Researcher: The target is a bacterial FMN-binding domain-containing protein, or possibly one domain of it.

Target sequence: MSLFRIVRATTFLTLLLMGVAPVGRATTVYQEPEDFIREVFGSPAVRSGRLWIDKDLQPEVRRILGHDLSVLRIRYWSQAGRTAWILEEIGKDQPITAGIVINDTKIEQIKVLIFRETRGWEIRYPFFTDQFSGAGLEQNYDLSQHIDGISGATLSVNAMVKLARLALLFHRHSQIRERK

Starting minibinder: DEDELIDFFDDMFPSKGPAGVDPDDLAESLTERVANDDDLSDDEERLARRIIRQRLRRMRRRRRRQ

The predicted pose of the binder on its target:
């Protein structure tokens, strides 16, 4: 069972069952999610866990995303309190897949792994992604740092900000549940 | 883990459910989330669907007894 299969859940299955072939779209895989996790943690001492999206967490997710998550649980990877998340959110019409590393309650890095649109690719460059480093999640669910947008890429920027906030939220919950 | 799955559904289907939650809508929503979750094994999916059916039948029986 591959890591990539987890992040493509029911969308792929629904398309296959309906007999719909994807219309020619500009999908670019900058890094496979499995390779990102290996890069982040090095050798295989990483532990995987699952964060259940229960009745208490779903409203917080809705506050950040503007919609519920459609899965039961999210897989994550951890080592010594550092966690990694492979998350997706629709930019304009297609999902952006990002890898996000949280350490000590703050974003260590955010990286675009898969981009599926013809515009907004600039969100993968360091001038944008470096702005997330060191950001935490405030009590009102905003990032603790300002993120300058990119002209012509507003929807992709918004998706990345949502994913950053979501990963910080998930990290918080995962660490609380692991201590229990 | 099957124990974690059982615990999750026990939390989602409280024995004294909050007012305003339609059991049929809850079961439908959870069934869709089970179908959308690519991380479930075949056994976990079967168990999840069985739990949803059992909880829905239990809630429907309570409504008939009133």
């Amino acid at each position: 069972m591959s890591l990539f299969r987890i992040v493509r859940a029911t969308t792929f299955l629904t398309l296959l069952l309906m007999g719909v072939a994807p219309v020619g779209r500009a999908t670019t895989v900058y890094q496979e999610p499995e390779d990102f996790i290996r890069e982040v943690f090095g050798s295989p001492a990483v532990r995987s866990g699952r964060l259940w999206i229960d009745k208490d967490l779903q409203p917080e997710v809705r506050r950040i995303l503007g919609h519920d998550l459609s899965v039961l649980r999210i897989r994550y990877w951890s080592q010594a309190g550092r966690t990694a998340w492979i998350l997706e959110e629709i930019g304009k019409d297609q999902p952006i897949t990002a890898g996000i590393v949280i350490n000590d309650t703050k974003i260590e890095q955010i990286k675009v792994l898969i981009f599926r649109e013809t515009r907004g690719w600039e969100i993968r460059y360091p001038f944008f992604t470096d702005q997330f480093s060191g950001a935490g999640l405030e009590q009102n669910y905003d990032l603790s740092q300002h993120i300058d947008g990119i002209s012509g890429a507003t929807l992709s920027v918004n998706a990345m900000v949502k994913l950053a906030r979501l990963a910080l939220l998930f990290h918080r919950h995962s660490q609380i549940r692991e201590r229990k | 883990d099957e124990d974690e799955l059982i615990d999750f559904f026990d939390d989602m289907f409280p024995s004294k459910g909050p007012a305003g939650v339609d059991p049929d809508d809850l079961a439908e929503s959870l069934t869709e989330r089970v179908a959308n979750d690519d991380d479930l094994s075949d056994d976990e999916e079967r168990l999840a669907r069985r739990i949803i059916r059992q909880r829905l039948r239990r809630m429907r029986r309570r409504r008939r007894r009133q």

Modeller: All the structures and all the effects of sequence changes discussed here are computed predictions, not measurements.

Researcher: The first step is F9V, in the binder's first helix. What does it do?

Modeller: It is predicted to impair binding. The binder's Phe9 only grazes the target's Leu72, and the shorter valine has no lasting contact with the target. Nearby, the binder's Phe8 picks up the target's Ile53, while its Asp37 loses touch with the target's Val71. So little direct contact is lost that the ring may matter more for supporting the binder's own fold. Valine also suits a helix less well. The starting design remains the template.

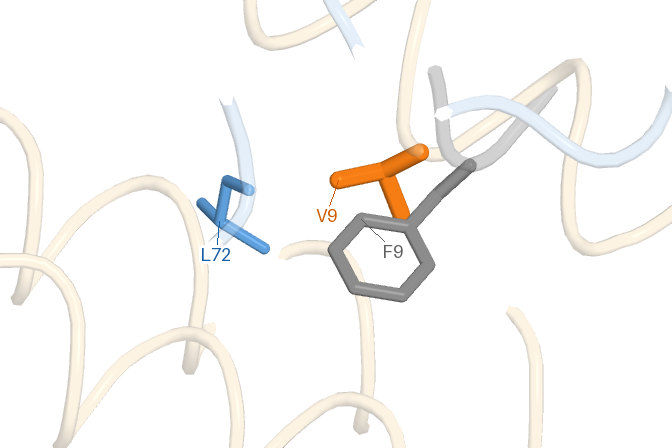
F9V beside the target's Leu72, with the old side chain gray, the new one orange and target residues blue. Dashes in these pictures mark polar contacts in a single prediction; the description keeps to bonds found in a majority of the models.

Researcher: What about R33Q in the second helix, together with E44I in the third?

Modeller: That variant is a much poorer predicted binder, and it cannot be placed on the target with confidence. In the template, the binder's Arg33 hydrogen-bonds to the backbone of the target's Ile53 and Val71 and lies against Ser70 and Leu72. The binder's Glu44 forms a salt bridge with the target's Arg73. Glutamine is shorter than arginine and has fewer hydrogens to donate, and isoleucine cannot pair with a charge. Either loss could be responsible, and neither mutation is kept.

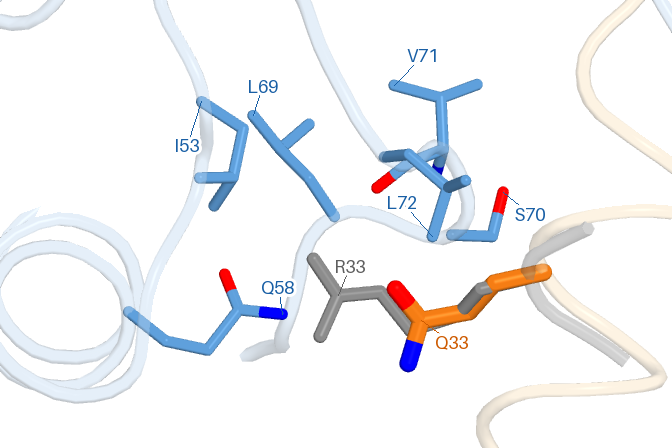
R33Q, with the variant laid onto the template's pose, near the target's Ile53, Gln58, Leu69, Ser70, Val71 and Leu72.

Researcher: How do E4R in the first helix and E32L in the second fare together?

Modeller: Predicted binding is reduced. Arginine at binder position 4 rests on the target's Trp52 just as glutamate does, and leucine at position 32 brushes the target's Ser70 as lightly as its predecessor. The contacts therefore don't explain the drop. Both mutations remove negative charge from a binder facing several basic residues, but neither is tested alone, so the cause stays open. The template is unchanged.

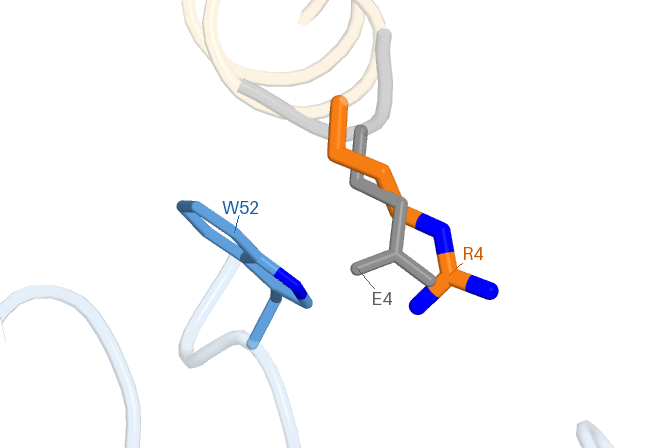
E4R next to the target's Trp52.

Researcher: Suppose E32L is paired with V34Y, also in the second helix.

Modeller: The pair ranks far lower, with no reliable binding pose. The binder's Val34 sits against the target's Leu72, which the binder's Phe8, Arg33 and Leu40 also touch. A tyrosine ring may be too bulky for such a crowded spot. That is an inference, since E32L comes with it, and both are dropped.

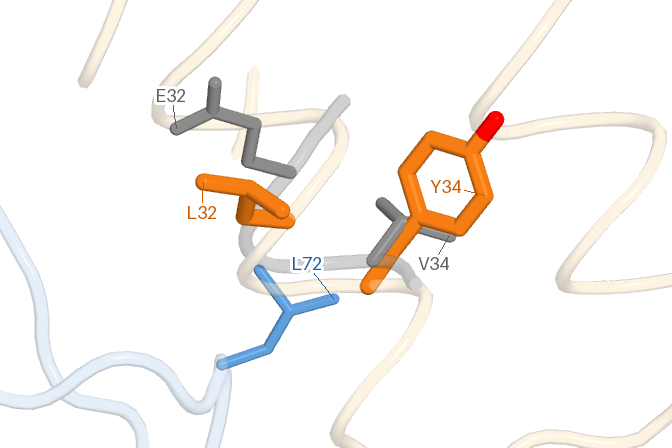
V34Y and E32L, shown with the target's Leu72.

Researcher: What happens with D38N alone, in the loop after the second helix?

Modeller: Predicted binding is sharply reduced, and the docking becomes uncertain. The binder's Asp38 makes only glancing contact with the target's Arg5, which hardly accounts for so large an effect. Asparagine has nearly the same shape but no charge. The acidic loop may need that charge to attract the target's arginines or to hold its own conformation. Asp38 stays.

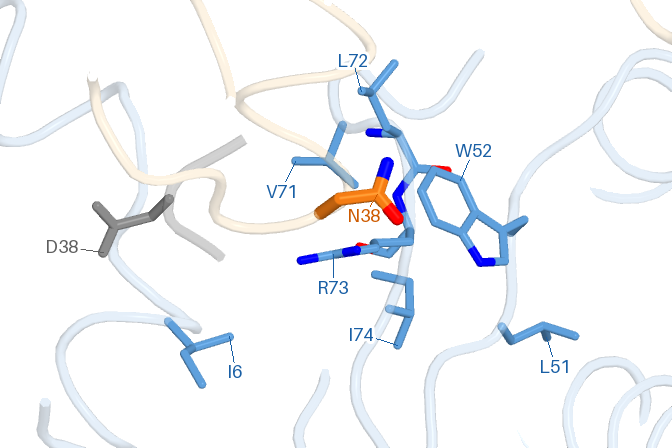
D38N, with the variant laid onto the template's pose, shown with the target's Ile6, Leu51, Trp52, Val71, Leu72, Arg73 and Ile74.

Researcher: And L5Y, back in the first helix?

Modeller: Predicted binding is essentially unchanged. Tyrosine keeps the leucine's packing against the target's Trp52 and adds a hydrogen bond to the target's Arg73, while the binder's Phe9 settles onto Leu72. However, the binder's Asp39 stops packing against the target's Arg50, and its Leu40 leaves Leu72. The gains and losses may simply cancel. There seems to be room for a ring here, but the template keeps leucine.

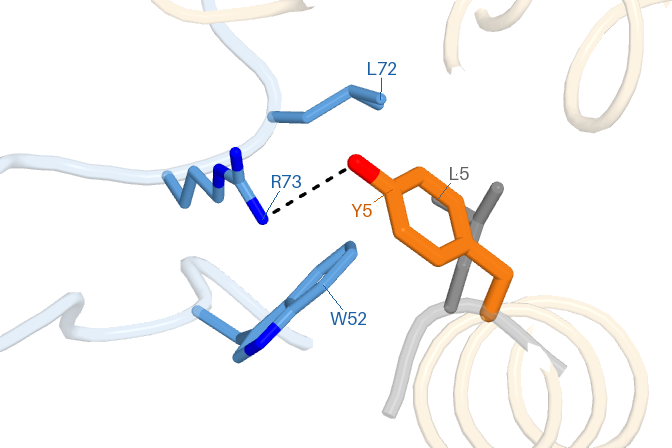
L5Y with the target's Trp52, Leu72 and Arg73.

Researcher: The next step combines E32R and V34A in the second helix.

Modeller: This is a much better predicted binder, and it becomes the template. Arginine at binder position 32 still only skims the target's Ser70, and alanine at position 34 still touches the target's Leu72. The differences appear around them. The binder's Phe8 gains the target's Ile53 and its Leu40 gains Arg73, while its Asp37 gives up packing against Leu72.

Alanine is small and favors helices, so it may let the binder seat more snugly, which would fit the poor result of the variant with tyrosine there. Arg32 could also steady this acidic stretch of the binder. The credit belongs to the pair, because neither is tested separately.

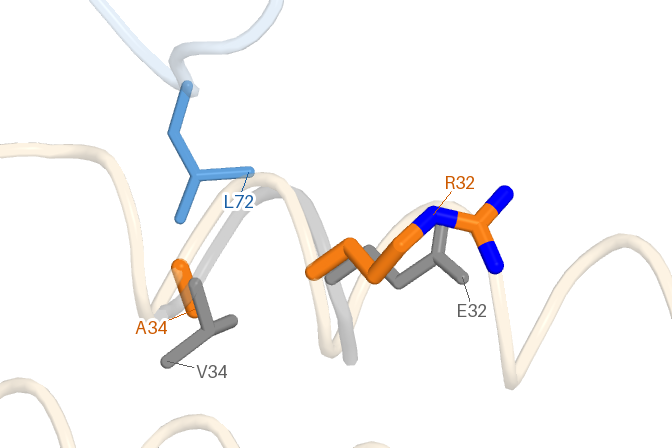
V34A and E32R, shown with the target's Leu72.

Researcher: On that template, what do R33Y and the loop mutation L40F do?

Modeller: They are predicted to impair binding severely, leaving no trustworthy pose. Tyrosine cannot reproduce the way the binder's Arg33 donates hydrogen bonds to the target's backbone at both Ile53 and Val71. Meanwhile, the binder's Leu40 fits against the target's Leu72 and Arg73, where a rigid phenylalanine might be hard to accommodate. One or both could be at fault, and neither is carried forward.

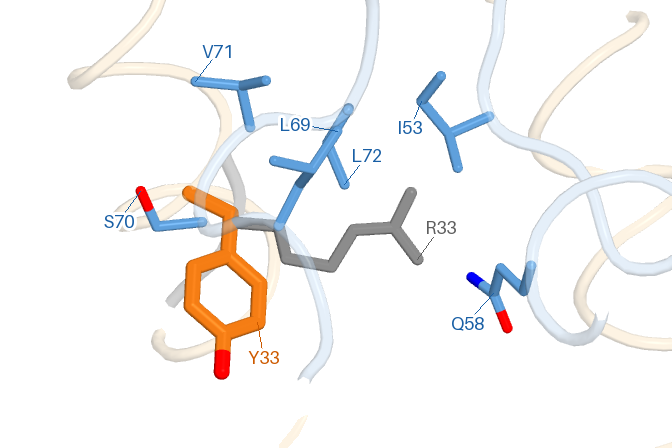
R33Y near the target's Ile53, Gln58, Leu69, Ser70, Val71 and Leu72.

Researcher: What about A19D, in the loop between the first two helices?

Modeller: It ranks about level with the template. Neither alanine nor aspartate makes a steady contact with the target, so the added charge probably just faces solvent. The template keeps Ala19.

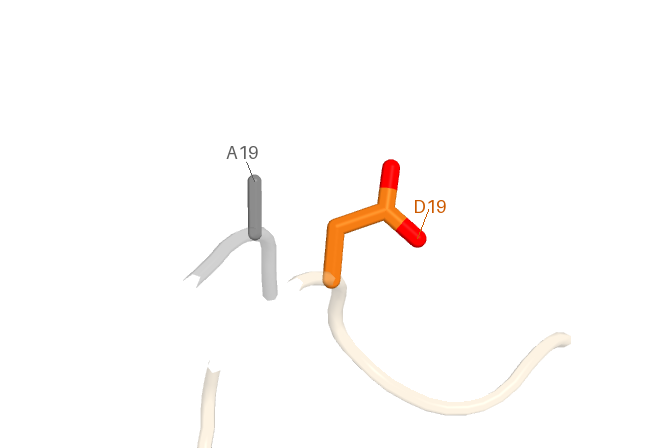
A19D, with no target residue close enough to be drawn.

Researcher: How does R33M do alongside the loop mutation D39E?

Modeller: Predicted binding is greatly reduced, and no convincing complex forms. Methionine offers a long, flexible chain like arginine's, but it cannot donate hydrogen bonds to the target's backbone. The binder's Asp39 forms salt bridges with the target's Arg50 and Arg73, and its own backbone hydrogen-bonds to Arg73. Glutamate keeps the charge but carries it farther out, which could upset that geometry. Both are discarded. Each variant so far that replaces Arg33 ranks far lower, which suggests it is an anchor, although a second mutation is always present.

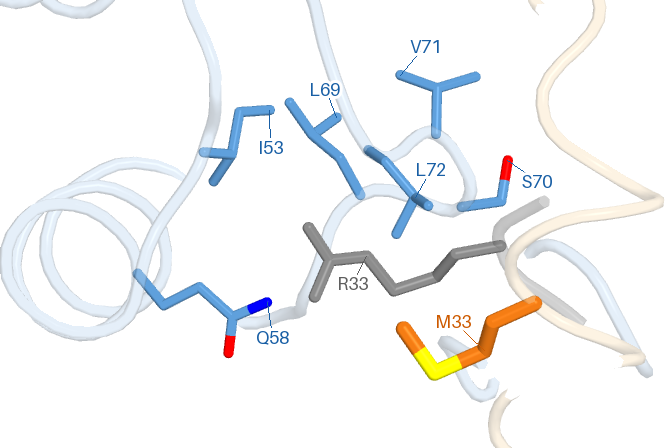
R33M near the target's Ile53, Gln58, Leu69, Ser70, Val71 and Leu72.

Researcher: And M12E, toward the end of the first helix?

Modeller: It is predicted to improve binding, and it joins E32R and V34A in the template. Glutamate lies against the target's Asp54 and Lys55 as methionine does, and it adds a hydrogen bond to the backbone of Lys55. The binder's neighboring Asp11 trades its salt bridge with Lys55 for a hydrogen bond from its own backbone, and it no longer sits close to the like-charged Asp54. The binder's Leu40 also loses contact with the target's Leu72. A likely reading is that this polar target loop suits a side chain that can both pack and hydrogen-bond, and that easing the repulsion helps too.

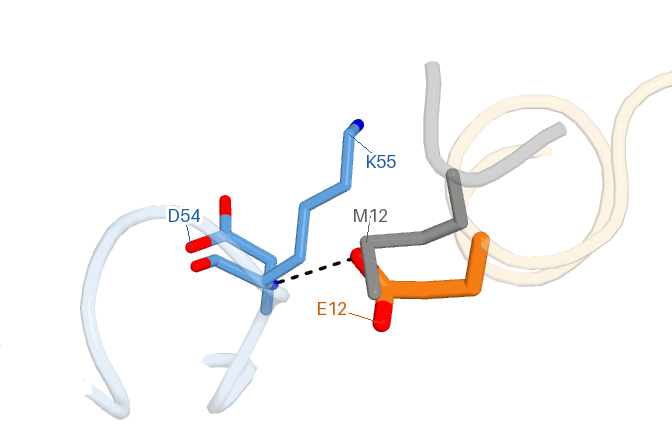
M12E with the target's Asp54 and Lys55.

Researcher: What comes of S15A, in the loop just beyond?

Modeller: Predicted binding stays much the same. Neither serine nor alanine holds a contact with the target, and the hydroxyl appears dispensable. The mutation is not adopted.

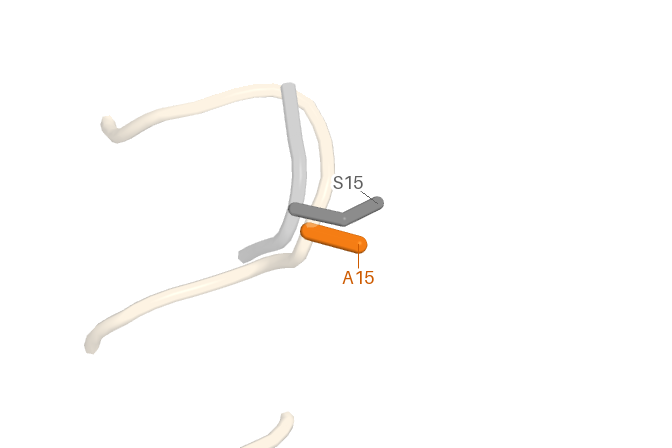
S15A, with no target residue near enough to be shown.

Researcher: And its neighbor, K16Y?

Modeller: That makes a far poorer predicted binder, whose position on the target is uncertain. The binder's Lys16 has no steady target contact, so no lost interaction explains it. Replacing a flexible, charged side chain with an aromatic one might change how the loop folds. The template keeps lysine.

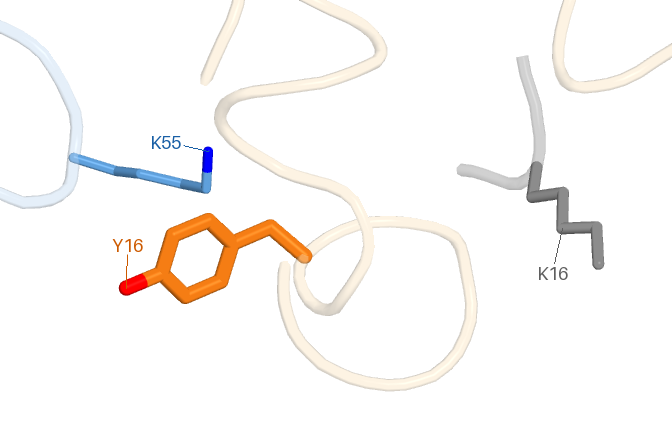
K16Y, with the variant laid onto the template's pose, near the target's Lys55.

Researcher: What if K16Y comes with I51T, in the third helix?

Modeller: The combination ranks far below the template, and the binder shifts to a different pose. Neither position has a steady target contact before or after. Threonine could weaken the binder's internal packing, but K16Y alone already carries a large predicted penalty, so all we learn is that I51T does not rescue it. Neither is retained.

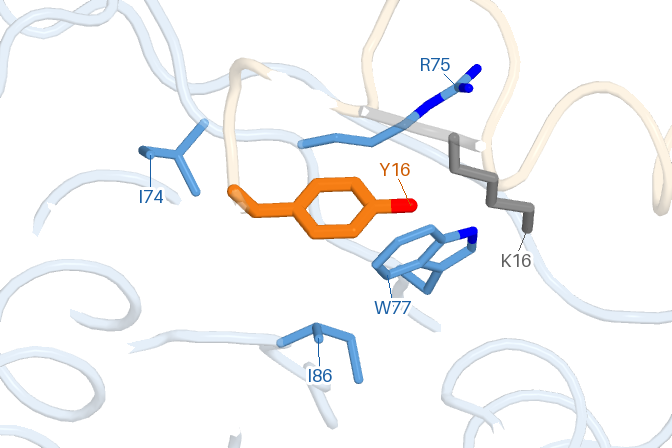
K16Y, with the old binder laid onto the new pose, shown with the target's Ile74, Arg75, Trp77 and Ile86.

Researcher: How about M59Q, farther along the third helix?

Modeller: It is predicted to impair binding greatly, and the pose is no longer dependable. The binder's Met59 makes no lasting contact with the target, so the interface offers no explanation. Methionine may help hold the binder together in a way that polar glutamine cannot. Met59 stays.

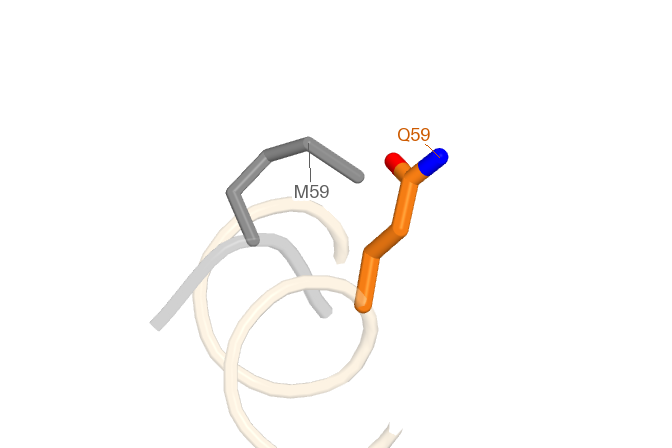
M59Q, with the variant laid onto the template's pose and no target residue close enough to be drawn.

Researcher: And K16Y with R55D, another third-helix mutation?

Modeller: Again the variant ranks far lower, without a credible pose. Neither of the binder's original residues engages the target steadily. Aspartate reverses the charge at position 55 and is a weak helix former, but its effect cannot be separated from that of K16Y. The template stands.

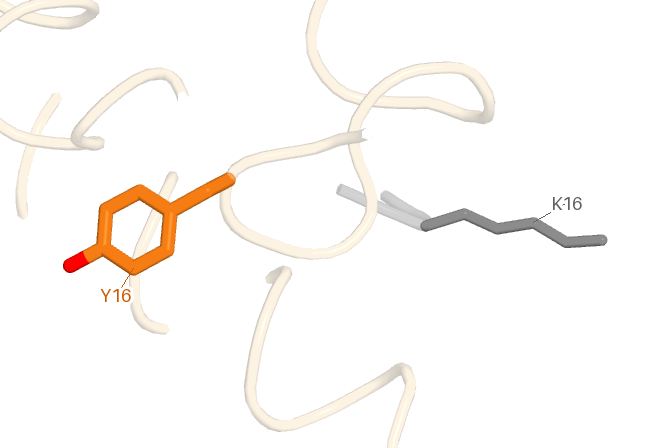
K16Y, with the variant laid onto the template's pose and no target residue within drawing range.

Researcher: Which design is best overall?

Modeller: The one carrying M12E, E32R and V34A. It is a much better predicted binder than the start, and its interface is modelled with confidence.

Final sequence: DEDELIDFFDDEFPSKGPAGVDPDDLAESLTRRAANDDDLSDDEERLARRIIRQRLRRMRRRRRRQ

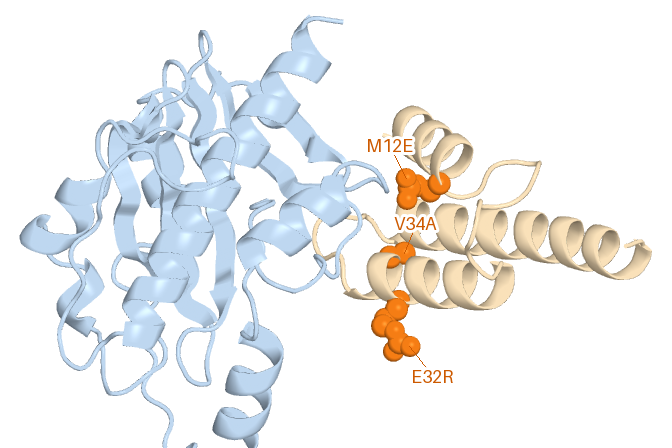
The whole final complex, with the target pale blue, the binder pale orange and the side chains that differ from the start as orange spheres.

Researcher: So what does this target want from a binder?

Modeller: The predictions favor nonpolar packing surrounded by well-placed polar contacts. The target's Trp52, Ile53 and Leu72 take the binder's Phe8, with Glu4 and Leu5 on Trp52 and Phe9 and Ala34 on Leu72. Tyrosine is tolerated at position 5, while position 9 prefers its ring to valine. A small residue at 34 is favored, at least alongside Arg32.

The target's exposed backbone calls for hydrogen-bonding partners: the binder's Arg33 for Ile53 and Val71, Asn36 for Ser70, Asp37 for Leu72 and Arg73, and Glu12 for Lys55. Its arginines favor acidic partners, with the binder's Asp39 meeting Arg50 and Arg73, Glu44 meeting Arg73, and Asp38 lying against Arg5.

The predictions argue against neutralizing Asp38 and, less directly, against replacing Arg33, altering Asp39 or Glu44, or putting bulky rings at 34 or 40. They also warn against assuming that residues outside the interface are free to change. The mutations at 15 and 19 make little difference, but tyrosine at 16 and glutamine at 59 each carry a large predicted cost.